# Antibody variants against a Brassiceae SUMO-like protein

The target is a Rad60/SUMO-like domain-containing protein from Brassiceae.

Target sequence: MMRSKRCRAPQEKITLKVTNLEDEGKDVYEIGVHVHLERLMLDYCQRRNLDYTTLSFIFNGTFIRPLQTPAQLMMENDDIIDTVMDQGSAGTNEGTA

Starting antibody Fv: VH: QVQLQESGPGLVKPSETLSLTCTVSGFSISGNYWHWVRQAPGKGLEWLGVIDYDNNEHYNTPFTSRLTISVDTSKNQFSLKLSSVTAADTAVYYCARDKTNAFDHWGQGTLVTVSS VL: EIVLTQSPDFQSVTPKEKVTITCRASQSAKRELHWYQQKPDQSPKLLIKHISTLESGIPSRFSGSGSGTDFTLTINSLEAEDAATYYCQQDLMTPFTFGQGTKLEIK

The site combines loop residues, including H34, H36, R65, L67 and D86, with helical E38, Y52, T53 and Q72. Antibody residues carry a VH or VL label, and unlabelled residues are the target's. Numbering is sequential along each chain. All structures and binding outcomes here are computed, not measured.

Each mutant is compared with the best design so far, called the parent sequence.

## VH D54Y/E57H

In CDR-H2, the VH D54 backbone hydrogen-bonds to R8, and VH E57 grazes H36. Grafting VH D54Y/E57H onto the parent sequence loosens its predicted grip, so neither edit is kept. The tyrosine rests against H34, the histidine finds no lasting contact, and the pose shifts. VH D52 trades its hydrogen bond to Q72 for one to H36, possibly a poor exchange.

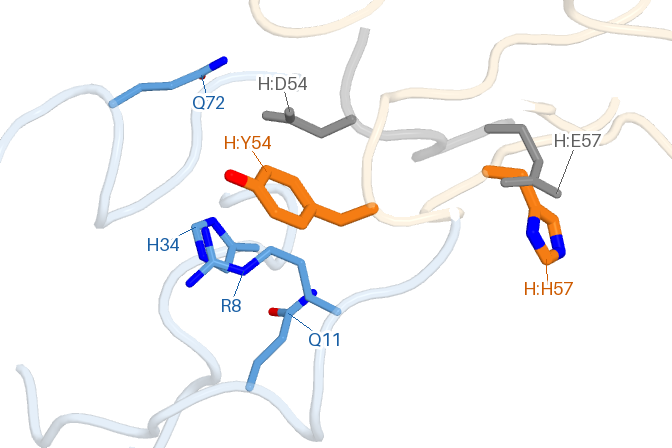
VH D54Y/E57H near target R8, H34 and Q72, with old side chains gray, new ones orange and target residues blue. Throughout, dashed lines are the polar contacts of just the one model drawn; only those that persist from model to model count as bonds in the text.

## VH N56T/E57D

VH N56 lies against H34 and H36, while VH E57 skims H36. With VH N56T/E57D, predicted affinity rises, and this mutant becomes the parent sequence. The threonine hydrogen-bonds to the H34 backbone and packs against H36, while the aspartate stays peripheral. The new bond may help, though neither edit is tested alone.

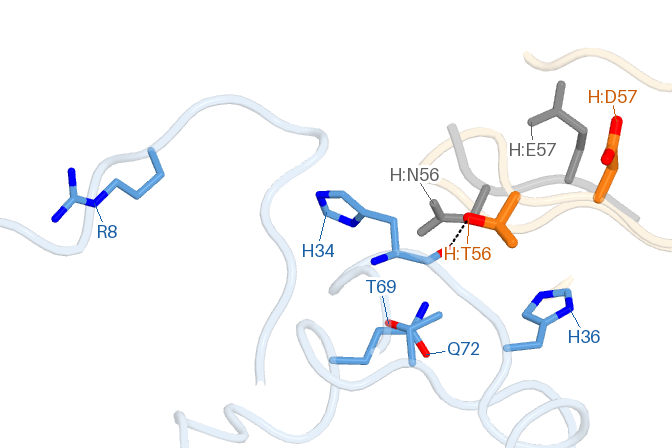
VH N56T/E57D near target H34, H36 and T69.

## VH N101G

VH N101, in CDR-H3, only brushes R65. Our model suggests that VH N101G enhances recognition, and the edit is carried forward. Glycine touches R65 just as lightly, so contacts do not explain the gain. It may let the loop bend more comfortably.

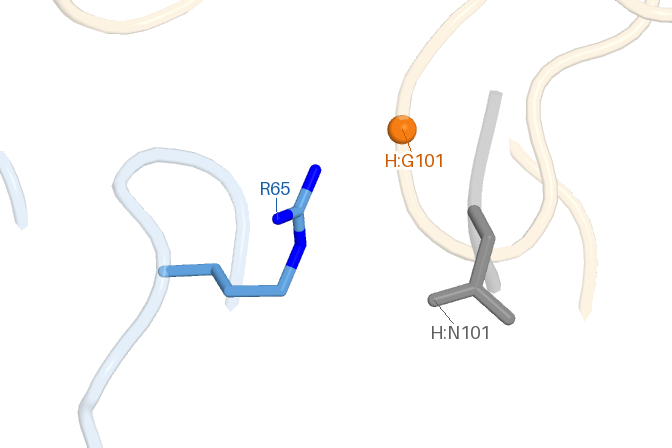
VH N101G beside target R65.

## VL R31K/F96L

VL R31 in CDR-L1 has no stable target partner, while VL F96 in CDR-L3 presses against L67. Adding VL R31K/F96L greatly loosens the modelled grip, and both edits are dropped. No reliable pose emerges. Leucine may cover L67 less well than the broad aromatic ring, but the effects of the two edits cannot be separated.

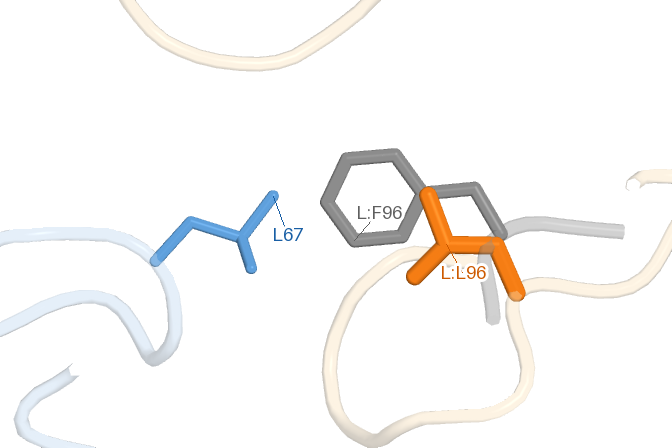
VL F96L beside target L67.

## VL S28M

VL S28, in CDR-L1, just reaches T53. Should the binder carry VL S28M, its affinity is expected to hold about steady, so the parent sequence stays. Methionine packs against T53, and in the shifted pose VH Y53 packs against Q72. These gains may be offset at R65, which loses a backbone hydrogen bond from VH T100 and a salt bridge from VL E32.

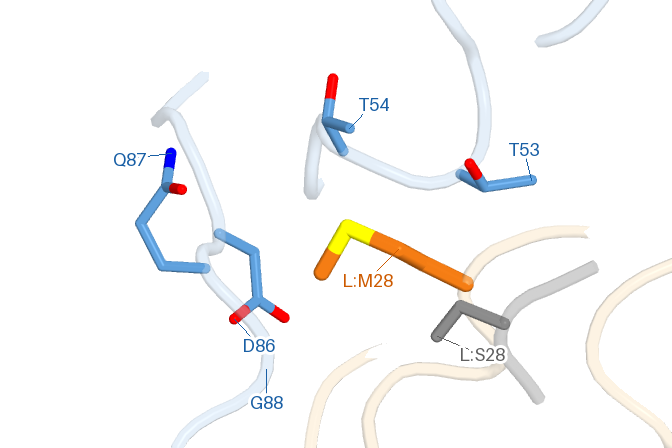
VL S28M near target T53, T54 and D86.

## VH D57H/VL Q27Y

VH D57 grazes H36, and VL Q27 in CDR-L1 leans on T53. Our model suggests that VH D57H/VL Q27Y hardly affects recognition, and the pair is set aside. Both new residues keep the old contacts, so the larger side chains apparently add little.

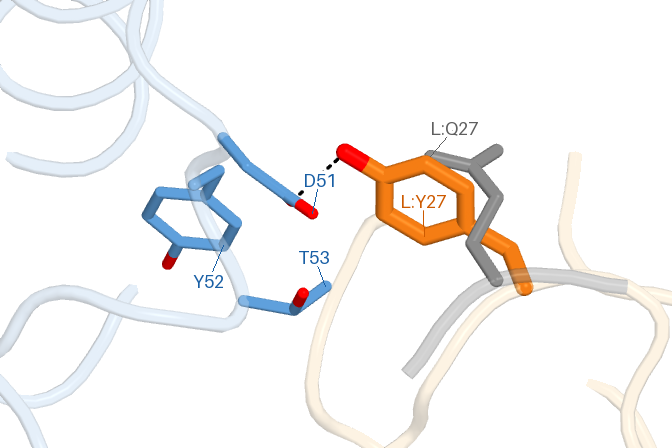
VL Q27Y near target D51, Y52 and T53.

## VH Y53G/N55G

In CDR-H2, VH Y53 lightly touches Q72, and the VH N55 backbone hydrogen-bonds to R8. Grafting VH Y53G/N55G onto the parent sequence greatly improves its predicted grip, and both edits are kept. Neither glycine holds a target contact, but VH T56 now packs against T69 too. Glycine permits turns that other residues resist, which may help the loop settle against the target.

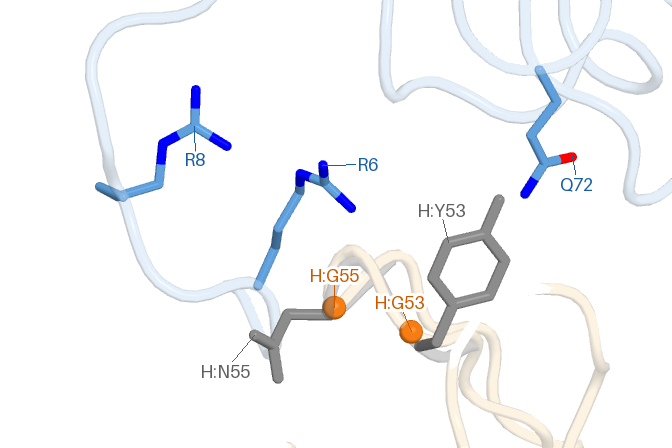
VH Y53G/N55G near target R6, R8 and Q72.

## VH Y33Q/VL F96V

VH Y33, in CDR-H1, packs against L67 and Q72 and hydrogen-bonds to the latter. VL F96 also covers L67. With VH Y33Q/VL F96V, predicted affinity falls sharply, and the mutant is discarded. The complex cannot be modelled with confidence. Removing both rings plausibly leaves hydrophobic L67 poorly enclosed.

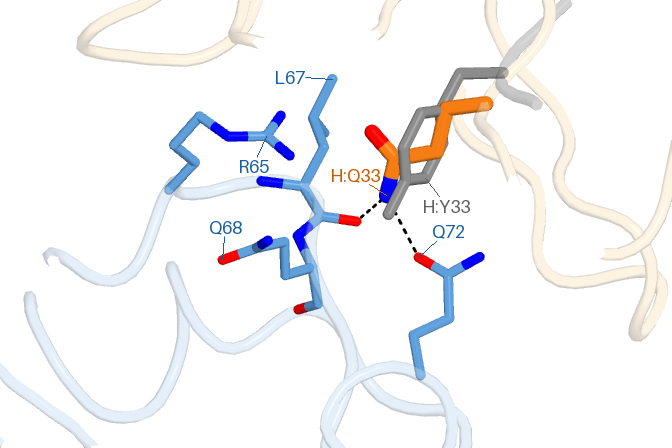
VH Y33Q near target R65, L67 and Q72.

## VH T56N/G101N

VH T56 hydrogen-bonds to the H34 backbone and rests on H36 and T69, while VH G101 skims R65. Our model suggests that VH T56N/G101N, which restores two starting residues, strongly hinders recognition, so the parent sequence stands. The pose shifts, and VH N56 retains only the H36 contact. That loss and a less pliable CDR-H3 may both contribute.

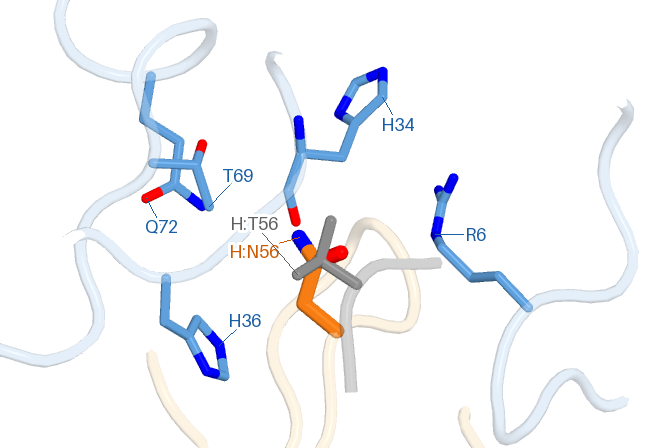
VH T56N near target H34, H36 and T69.

## VL K30R/R31N

VL K30 packs against T53 and D86, forms a salt bridge with D86, and hydrogen-bonds to S56 and the L55 backbone. VL R31 has no lasting contact. Adding VL K30R/R31N leaves the computed grip about unchanged, and neither edit is adopted. In a shifted pose, the new arginine keeps all of lysine's contacts except the salt bridge, and the asparagine stays unengaged. The bridge may therefore be dispensable.

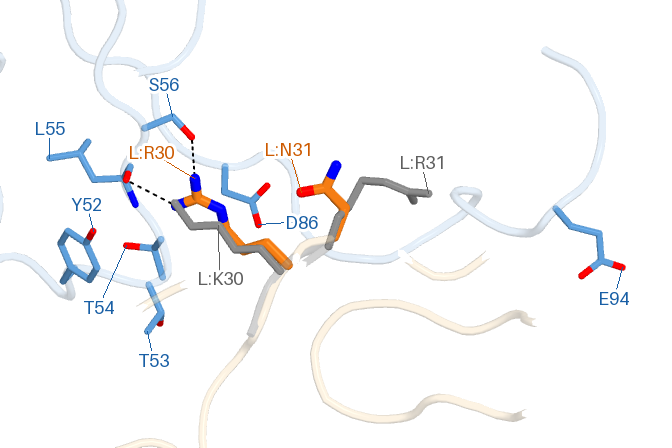
VL K30R/R31N near target T53, L55, S56 and D86.

## VL L92F

VL L92, in CDR-L3, sits against T53 and hydrogen-bonds to Y52 through its own backbone. Should the binder carry VL L92F, predicted affinity stays roughly level, so leucine remains. The pose shifts and the ring packs against both residues, perhaps compensating for the hydrogen bond, which is lost.

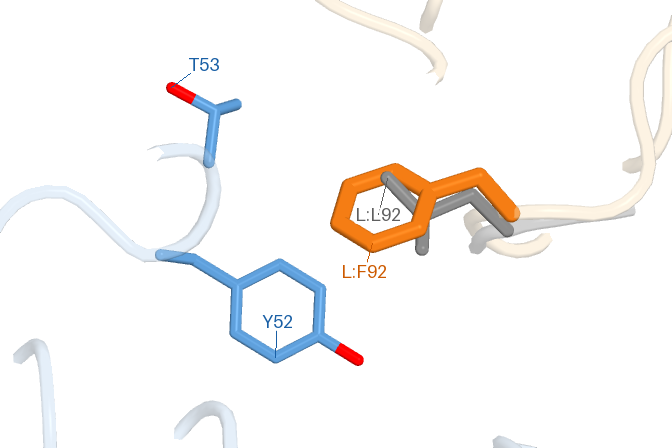
VL L92F beside target Y52 and T53.

## VH T56W/VL M93I

VH T56 engages H34, H36 and T69, and VL M93 lies against Y52. Our model suggests that VH T56W/VL M93I severely hinders recognition, and the pair is dropped. Isoleucine preserves the Y52 contact. Tryptophan packs against R8 and H34 and hydrogen-bonds to H34, but gives up H36, T69 and the bond to the H34 backbone. Its bulk is the likelier cause, though this is not isolated.

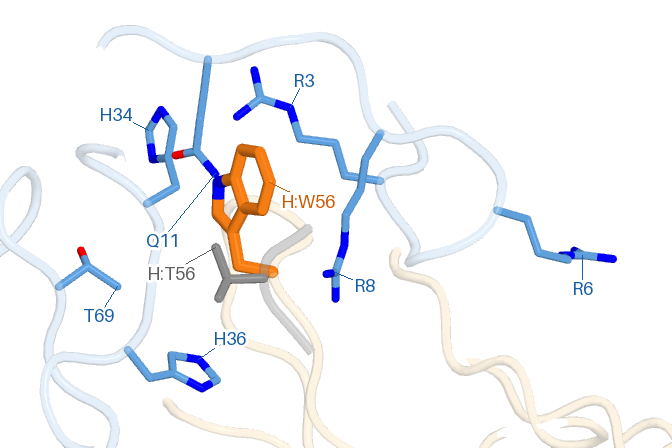
VH T56W near target R8, H34, H36 and T69.

## VL S52D

VL S52, in CDR-L2, makes no persistent target contact. Grafting VL S52D onto the parent sequence leaves its predicted grip much the same, and serine stays. Aspartate finds no partner either, probably because the position is too far from the target.

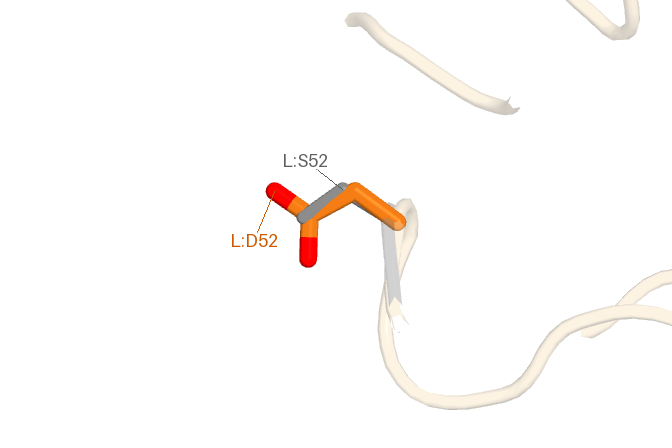
VL S52D, with no target residue close enough to draw.

## VH D52Y/VL T94Y

VH D52 hydrogen-bonds to Q72. VL T94, in CDR-L3, packs against E38 and hydrogen-bonds to it through both backbone and side chain. With VH D52Y/VL T94Y, predicted affinity drops steeply, and neither edit is kept. The pose shifts, with VH Y52 against Q72 and VL Y94 against L67. Aromatic packing seems a poor substitute for the lost hydrogen bonds.

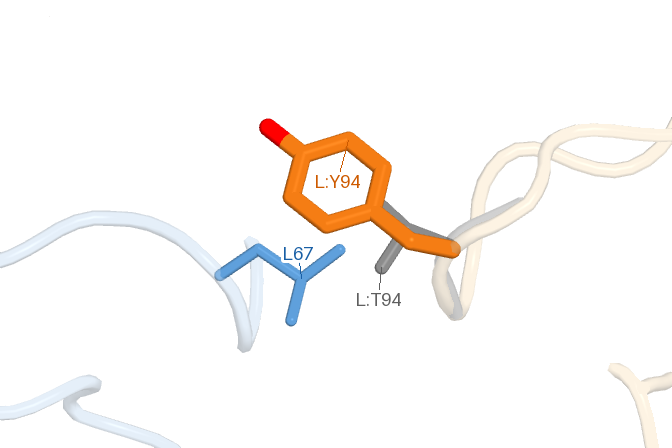
VL T94Y beside target L67, with the old binder laid onto the new pose.

## VL T94I

This edit replaces VL T94, whose hydroxyl and backbone both bond to E38, with a similarly branched but nonpolar residue. Our model suggests that VL T94I greatly hinders recognition, so threonine stays. Isoleucine keeps the backbone bond and packs against E38 and L67. The missing hydroxyl bond to the carboxylate is the likely cost, although contacts also change at R65 and T69.

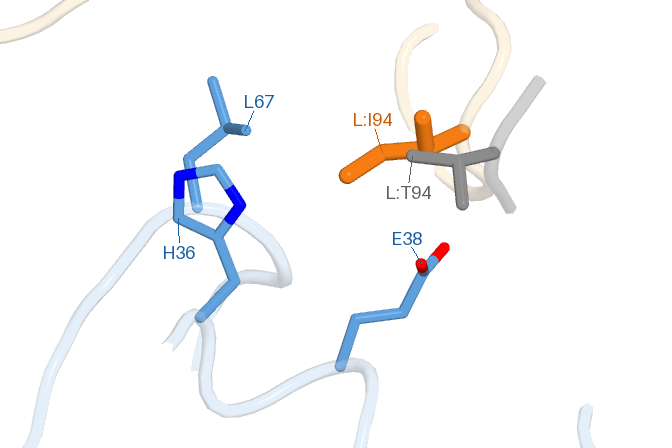
VL T94I near target H36, E38 and L67.

## VL M93L

VL M93, in CDR-L3, rests on Y52. Should the binder carry VL M93L, its affinity is expected to change little, and the parent sequence is retained. Leucine reaches L42 as well as Y52, while the shifted pose loses the VH T100 and VL E32 bonds to R65. Either hydrophobic side chain appears adequate.

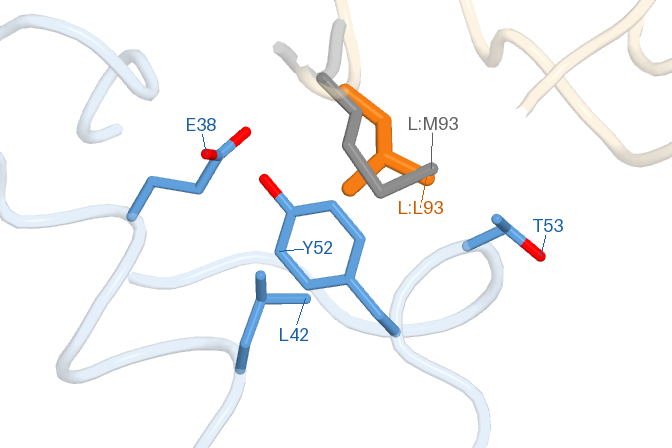
VL M93L near target L42 and Y52.

## The highest-ranked design

The best design carries VH Y53G/N55G/N56T/E57D/N101G, with VL unchanged. It is predicted to bind far better than the start, and its interface is modelled with confidence.

Final sequence: VH: QVQLQESGPGLVKPSETLSLTCTVSGFSISGNYWHWVRQAPGKGLEWLGVIDGDGTDHYNTPFTSRLTISVDTSKNQFSLKLSSVTAADTAVYYCARDKTGAFDHWGQGTLVTVSS VL: EIVLTQSPDFQSVTPKEKVTITCRASQSAKRELHWYQQKPDQSPKLLIKHISTLESGIPSRFSGSGSGTDFTLTINSLEAEDAATYYCQQDLMTPFTFGQGTKLEIK

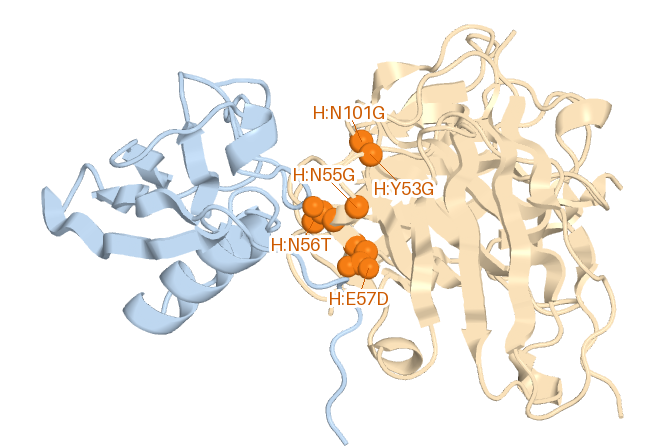
The final complex, with the target pale blue, the binder pale orange and side chains that differ from the start as orange spheres.

## What this target wants

The predictions favor aromatic rings at VH 33 and VL 96 around L67, flanked by compact hydrogen-bonding residues: VL T94 for E38, VH T56 for the H34 backbone and VH D52 for Q72. Of these, only VL T94 is tested alone. They also favor glycine at VH 101 and jointly at VH 53 and VH 55, probably for loop shape.

The edge around Y52 and T53 is more permissive. VL 30 accepts lysine or arginine, VL 92 leucine or phenylalanine, and VL 93 methionine or leucine, but extra packing there brings no predicted gain. Several mutants also lose individual bonds to R65 without an overall penalty.

The predictions argue against shrinking the rings around L67, putting bulky aromatics at VH 52, VH 54 or VH 56, and removing the hydroxyl at VL 94.